# Designing a minibinder against a DUF2314 domain-containing protein

The target is a DUF2314 domain-containing protein from Chitinophagaceae.

Target sequence: MKKTLLFILILGLLFSCEDRSAATEYKWERDSNTRAIRTTDQAYLYSVSKAQAELATFTSIFSQRHDSLDFYIKASFTDENGTEHMWVDVYSILKDTAFGTLGNDAIKVKYLQFGDSVNIALNKIEDFTIYKNDSVIAGDFLNQALSK

Starting binder: MSEKEARLSKKERLAIAAARFVNEEIGLSDREGFKLIRLLAKAKGLKEVEEVMEEFVEKIIKKRGEENEEFLDGIREYFVKYLKANGKEELLKE

The predicted pose of the binder on its target:
Amino acid sequence: MKKTLLFILILGLLFSCEDRSAATEYKWERDSNTRAIRTTDQAYLYSVSKAQAELATFTSIFSQRHDSLDFYIKASFTDENGTEHMWVDVYSILKDTAFGTLGNDAIKVKYLQFGDSVNIALNKIEDFTIYKNDSVIAGDFLNQALSK
Amino acid sequence: MSEKEARLSKKERLAIAAARFVNEEIGLSDREGFKLIRLLAKAKGLKEVEEVMEEFVEKIIKKRGEENEEFLDGIREYFVKYLKANGKEELLKE
């Protein structure tokens, strides 16, 4: 009886953490359908090809950015646990490098945390998305390929 | 504290902590996370961080068709508890 109650309290604390972890895990499922995409996937290859072909459009619009525009790029990150594809909020582009911030924790690549600043070579961009307010006005090529 | 956090200003660390708190409590998409971090980065101190956070959460909950008045009513208290639980009490000082 008391052991069962203590065990339930310990599991309750774990479930409380897992309730917050479950909310974090639910967020993972909403955003993670492309994080583990294989680089041999035809939708991935399409996205990389389009993002690189349209890169000048991205950098041109970025050079004329204003508060209603948001600029995101998708790139690969790798450690001993594998490769993870993540979106980056771009705040600067200098020469051939984009500088940005992560908006989520990595699931697999352990050195990456929510809010980290990262540097991405422009030739490594796999997708991009430009929003004007709540509307995509350019890019989003992986989702285009996957929607078909 | 990571080496990256040691390079950040107190204001920047507070903004990131608030964004992480919200993400852990209600779950955010990448874009929602990006928008929240940018809003919090403009906040000038703890009071503005709390105001931005509360307004943002209210908008998201409403957009999702949810009602979570208990969380909204207590959000500032829960954020203080979050900071203490994560060893970030120094961010509460103006």

All structures and binding outcomes here are computed predictions, and none comes from an experiment.

## Trial 1

Binder Leu28, in a loop, grazes target Arg30 and Asn104. What does Leu28 to Met do?

It scores about level with the starting design, which remains the baseline. The binder shifts and Met28 brushes target Trp28, apparently trading one marginal interaction for another.

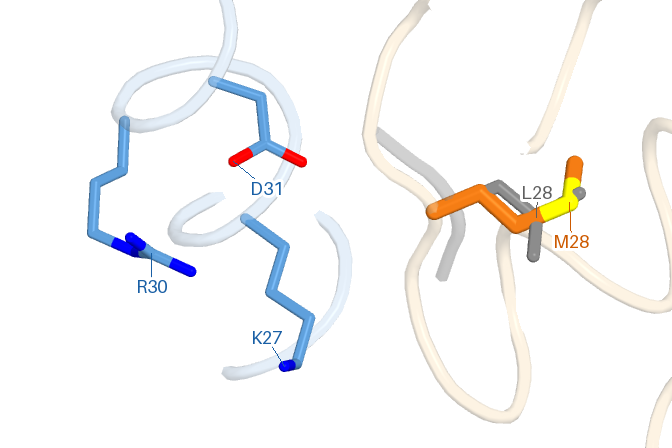
Leu28 to Met, with the old side chain gray, the new one orange, and target Lys27, Arg30 and Asp31 blue. The close-ups each come from a single predicted structure, whose polar contacts are dashed; the text follows the consensus of the predictions, so the two can differ.

## Trial 2

On binder helix 2, Ile16 lightly touches target Phe114 and Gly115. How does Ile16 to Phe fare?

The modelled interaction hardly changes, and the baseline stays. The ring rests more fully against both residues, but binder Asp30 loses its hydrogen bond to target Asn104, perhaps cancelling the gain.

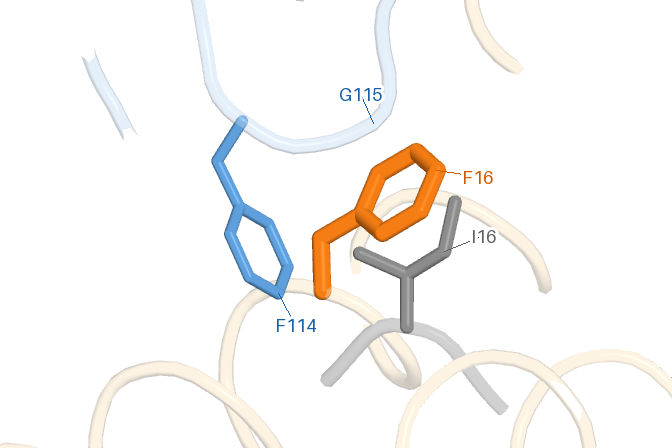
Ile16 to Phe beside target Phe114 and Gly115.

## Trial 3

Ala19, also on binder helix 2, sits against target Phe114. What follows from Ala19 to Gly?

The design scores far above the baseline and replaces it. Gly19 only skims Phe114, while the pose adjusts and binder Asn23 gains a hydrogen bond to target Asn104. Removing the methyl group may let the helix settle more favorably around the target's ring.

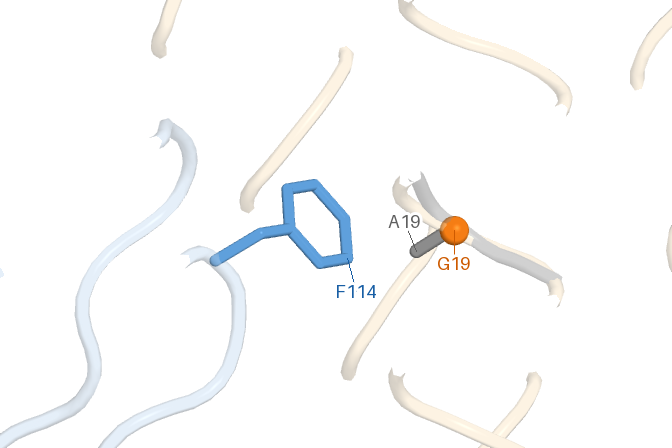
Ala19 to Gly near target Phe114, with the old binder overlaid on the new pose.

## Trial 4

Binder loop residue Ser9 has no lasting target contact, whereas Phe34 on helix 3 nestles among target Tyr72, Trp87, Val88, Asp89, Leu102 and Gly103. What happens with Ser9 to Met plus Phe34 to Ser?

The modelled interaction gets weaker, so neither is kept. Ser34 reaches only Asp89. Binder Arg31 gains a salt bridge to target Glu25 but loses its Asp70 bridge, Tyr72 hydrogen bond and Tyr131 contact. The missing ring is the likelier cause, though this pair cannot establish that.

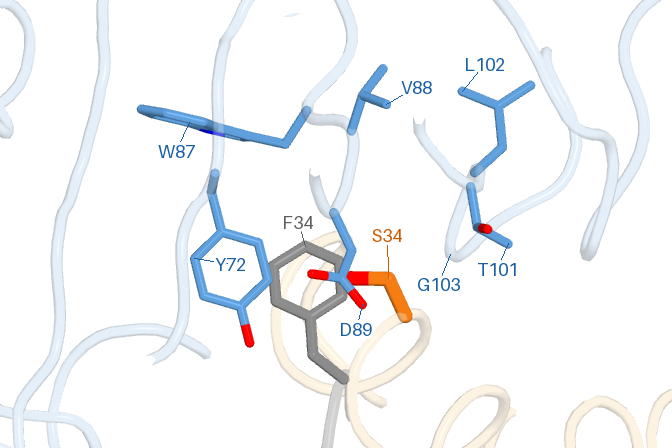
Phe34 to Ser among target residues including Tyr72, Trp87 and Asp89.

## Trial 5

With binder Phe34 still against the target patch around Tyr72 and Trp87, what does Phe34 to Ser do alone?

This too scores below the baseline and is dropped. Ser34 again touches just target Asp89, and binder Arg31 loses its bonds to target Asp70, Tyr72 and the Asn133 backbone. With the neighboring binder residues unchanged, serine seems unable to replace the ring's broad contact.

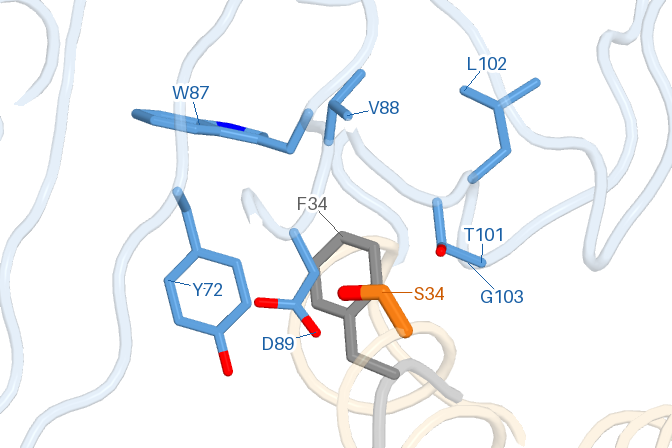
Phe34 to Ser facing target Tyr72, Trp87, Asp89 and Gly103.

## Trial 6

Binder Ser29, in a loop, leans on target Tyr26. Does Ser29 to Thr matter?

The result is roughly a tie, leaving the baseline in place. Thr29 grazes target Arg30 instead, suggesting that the Tyr26 contact contributes little.

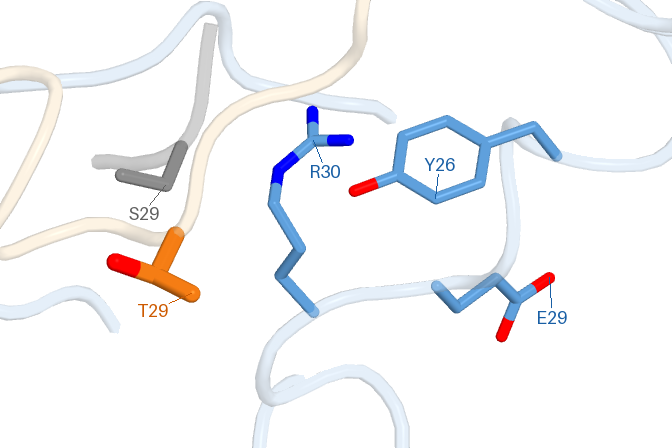
Ser29 to Thr near target Tyr26, Glu29 and Arg30.

## Trial 7

On binder helix 3, Arg31 forms salt bridges with target Asp70 and Asp134, hydrogen-bonds to Tyr72 and the Asn133 backbone, and lies against Tyr72 and Tyr131. Binder Phe34 covers the patch around target Trp87. What comes of Arg31 to Leu with Phe34 to Met?

The modelled interaction becomes much weaker, and both are discarded. Met34 keeps most of the ring's contacts, but Leu31 merely rests against target Tyr72 and Trp87. Binder Arg20 also loses its salt bridge to target Asp105. Removing a positive charge from this acidic surface is plausibly costly, although neither mutation is isolated.

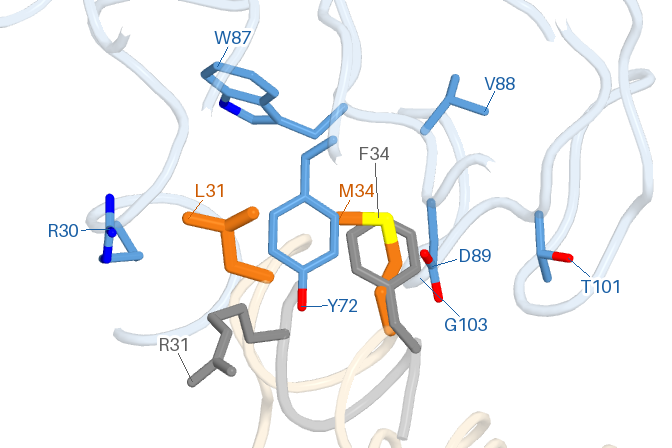
Arg31 to Leu and Phe34 to Met near target Tyr72, Trp87 and Asp89.

## Trial 8

Binder Ile16 skims target Phe114 and Gly115, and Lys63 on binder helix 4 just reaches target Asp134. How do Ile16 to Arg and Lys63 to Glu fare together?

They score about the same as the baseline, which stands. Arg16 gains a salt bridge to target Asp116 and a hydrogen bond to the Gly115 backbone. Glu63 has no stable partner, and binder Asp30 approaches the like-charged target Asp31, possibly offsetting those gains.

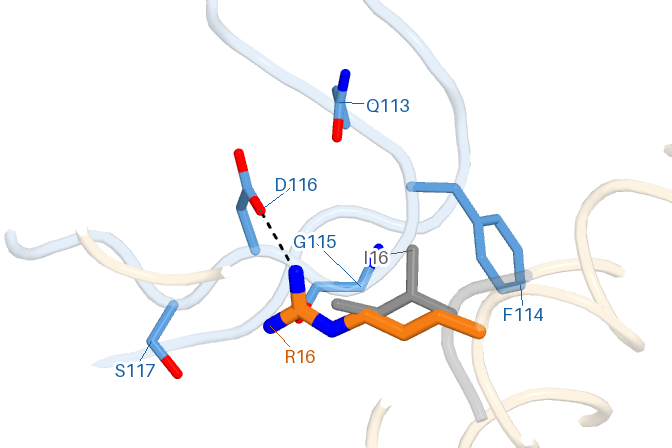
Ile16 to Arg beside target Phe114, Gly115 and Asp116.

## Trial 9

Asp30 on binder helix 3 hydrogen-bonds to target Asn104, while Phe71 on binder helix 5 makes no consistent target contact. What results from Asp30 to Gln with Phe71 to Ile?

The pair scores below the baseline and is set aside. Gln30 only brushes target Trp87, and both it and binder Asn23 now lack a bond to Asn104. That loss may explain the result, though Ile71 could also affect the binder's fold.

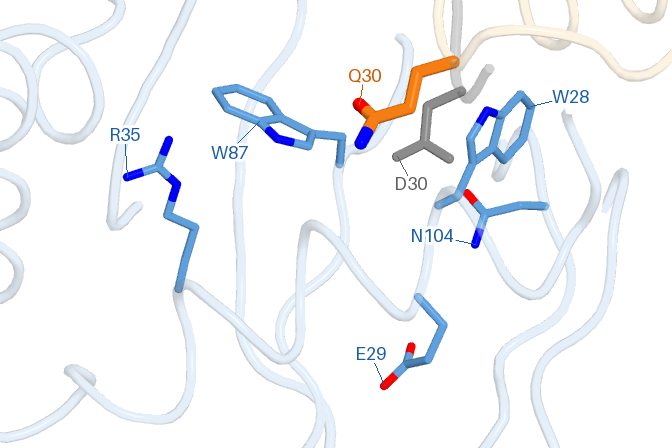
Asp30 to Gln near target Arg35, Trp87 and Asn104.

## Trial 10

Binder Leu28 grazes target Asn104, and Arg38 on binder helix 3 forms salt bridges with target Asp70 and Asp89. What do Leu28 to Ala and Arg38 to Lys do?

They weaken the modelled interaction, so the baseline holds. Lys38 keeps both bridges, Ala28 lightly touches target Lys27 and Asn104, and binder Glu24 moves near target Asp105. That repulsion, or lysine's more limited hydrogen bonding, could contribute, but the mutations' effects cannot be separated.

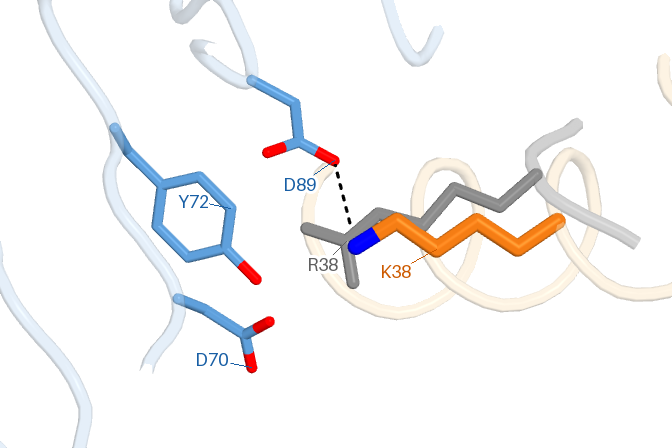
Arg38 to Lys beside target Asp70, Tyr72 and Asp89.

## Trial 11

Binder Phe34 occupies the patch around target Tyr72 and Trp87, and Ile37, a helical turn away, contacts target Phe114 and Gly115. What happens when Phe34 to Ser accompanies Ile37 to Leu?

The modelled interaction gets stronger, and both mutations join Gly19 in the baseline. Ser34 touches target Asp89, and Leu37 meets Phe114. Binder Ile16 settles against Phe114, while the backbones of binder Leu28 and Asp30 gain hydrogen bonds to target Asn104 and Asp31, respectively. Binder Arg31 again loses its bridge to target Asp70.

Comparison with trial 5 shows that Leu37 helps when Ser34 is present. Leucine branches farther from the backbone than isoleucine, and may allow a better seating once the ring is gone. Its effect alone is untested.

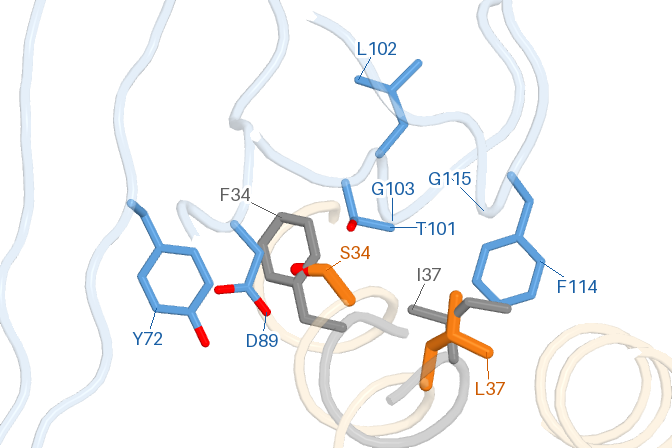
Phe34 to Ser and Ile37 to Leu near target Tyr72, Asp89 and Phe114.

## Trial 12

Binder Gly19 skims target Phe114, and binder Arg38 pairs with target Asp70 and Asp89. How does Gly19 to Ala with Arg38 to Lys compare?

It scores below the baseline, and neither is retained. Lys38 preserves the bridges and Ala19 presses against Phe114, but binder Ile16 loses its hold on that ring. An intruding methyl group would fit trial 3, although lysine may share responsibility.

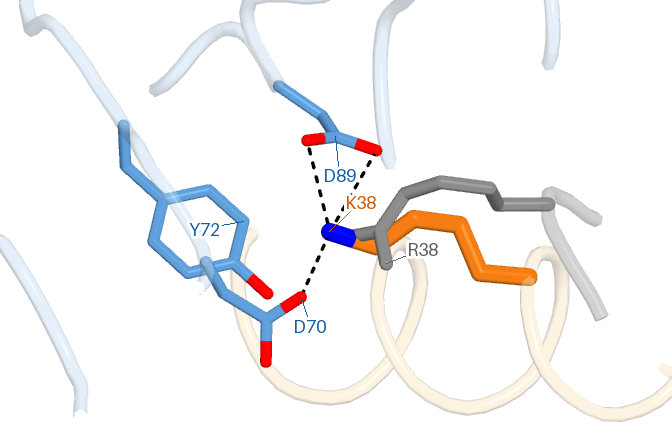
Arg38 to Lys facing target Asp70, Tyr72 and Asp89.

## Trial 13

Binder Ile16 rests against target Phe114, while Gly33 on binder helix 3 lightly contacts target Gly103 and Phe114. What follows from Ile16 to Trp plus Gly33 to Leu?

The design scores far below the baseline and is rejected. No reliable binding arrangement emerges, so contacts cannot explain the result. Either larger side chain might crowd the region around Phe114.

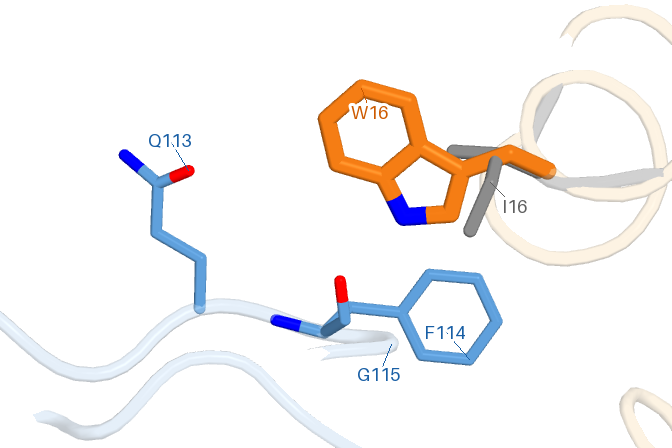
Ile16 to Trp, overlaid on the earlier pose, beside target Gln113, Phe114 and Gly115.

## Trial 14

Leu37 on binder helix 3 lies against target Phe114. What does Leu37 to Phe do?

The modelled interaction weakens, so leucine stays. Phe37 reaches target Thr101 and Gly115 as well as Phe114, and binder Lys63 gains a salt bridge to target Asp134, but binder Lys35 no longer rests against target Asp70. Shape seems to matter more here than added contact.

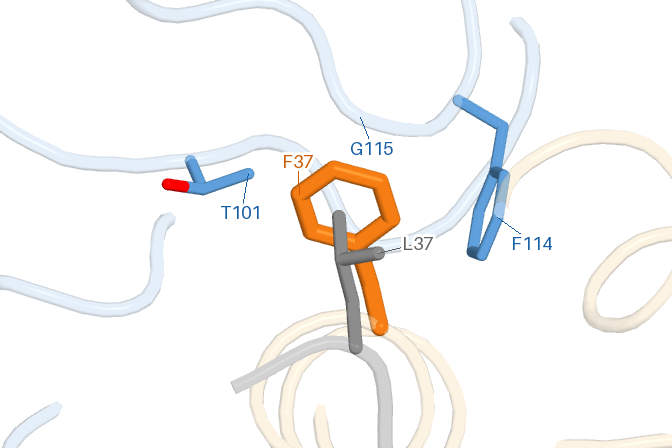
Leu37 to Phe near target Thr101, Phe114 and Gly115.

## Trial 15

Binder Glu66 lies in a loop with no persistent target contact. How does Glu66 to Lys fare?

It scores below the baseline and is not adopted. Lys66 likewise has no steady partner. In the shifted pose, binder Ser34 gains contacts with target Tyr72 and Gly103, while binder Lys35 loses its packing against target Asp70. These changes do not clearly explain the outcome.

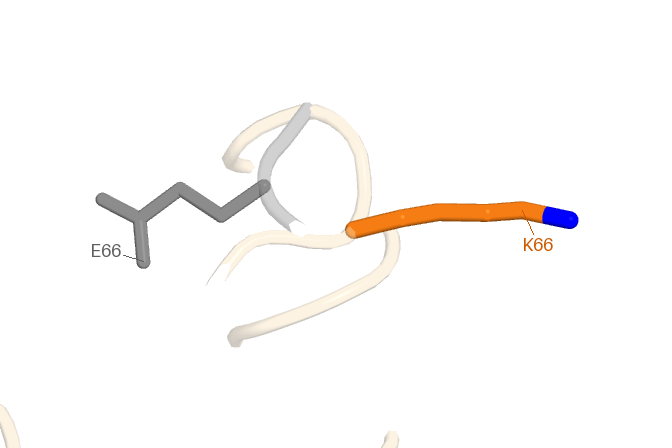
Glu66 to Lys, with the old binder overlaid on the new pose.

## What the target wants from a binder

The best design comes from trial 11. It carries Ala19 to Gly, Phe34 to Ser and Ile37 to Leu, scores far above the start, and has a confidently predicted interface.

Final binder: MSEKEARLSKKERLAIAAGRFVNEEIGLSDREGSKLLRLLAKAKGLKEVEEVMEEFVEKIIKKRGEENEEFLDGIREYFVKYLKANGKEELLKE

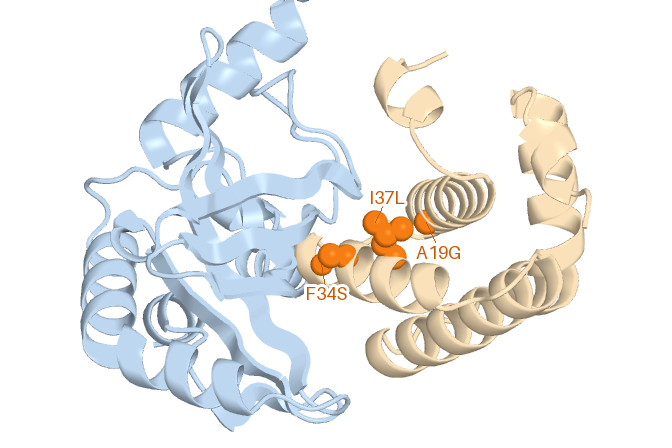
The final complex, with the target pale blue, the binder pale orange and the mutated side chains as orange spheres.

The predictions favor a close hydrophobic fit around target Phe114, involving binder Ile16 and Leu37, with glycine leaving room at position 19 and perhaps 33. Binder positions 34 and 37 are best chosen together, since Ser34 is favored alongside leucine but not isoleucine.

They also favor positive side chains facing the target's aspartates. Binder Lys4 pairs with target Asp116, Arg20 with Asp105, Arg31 with Asp140, Lys35 with Asp70, Arg38 with Asp70 and Asp89, and Lys59 with Asp134. Binder Asn23 and Asp30 supply hydrogen bonds to target Asn104, and Asp30 also pairs with target Arg35.

In the binder, the predictions disfavor Ala19, Phe37 and Lys66. Leu31, Gln30, Lys38 and combined bulk at positions 16 and 33 also warrant caution, though that evidence comes only from paired mutations.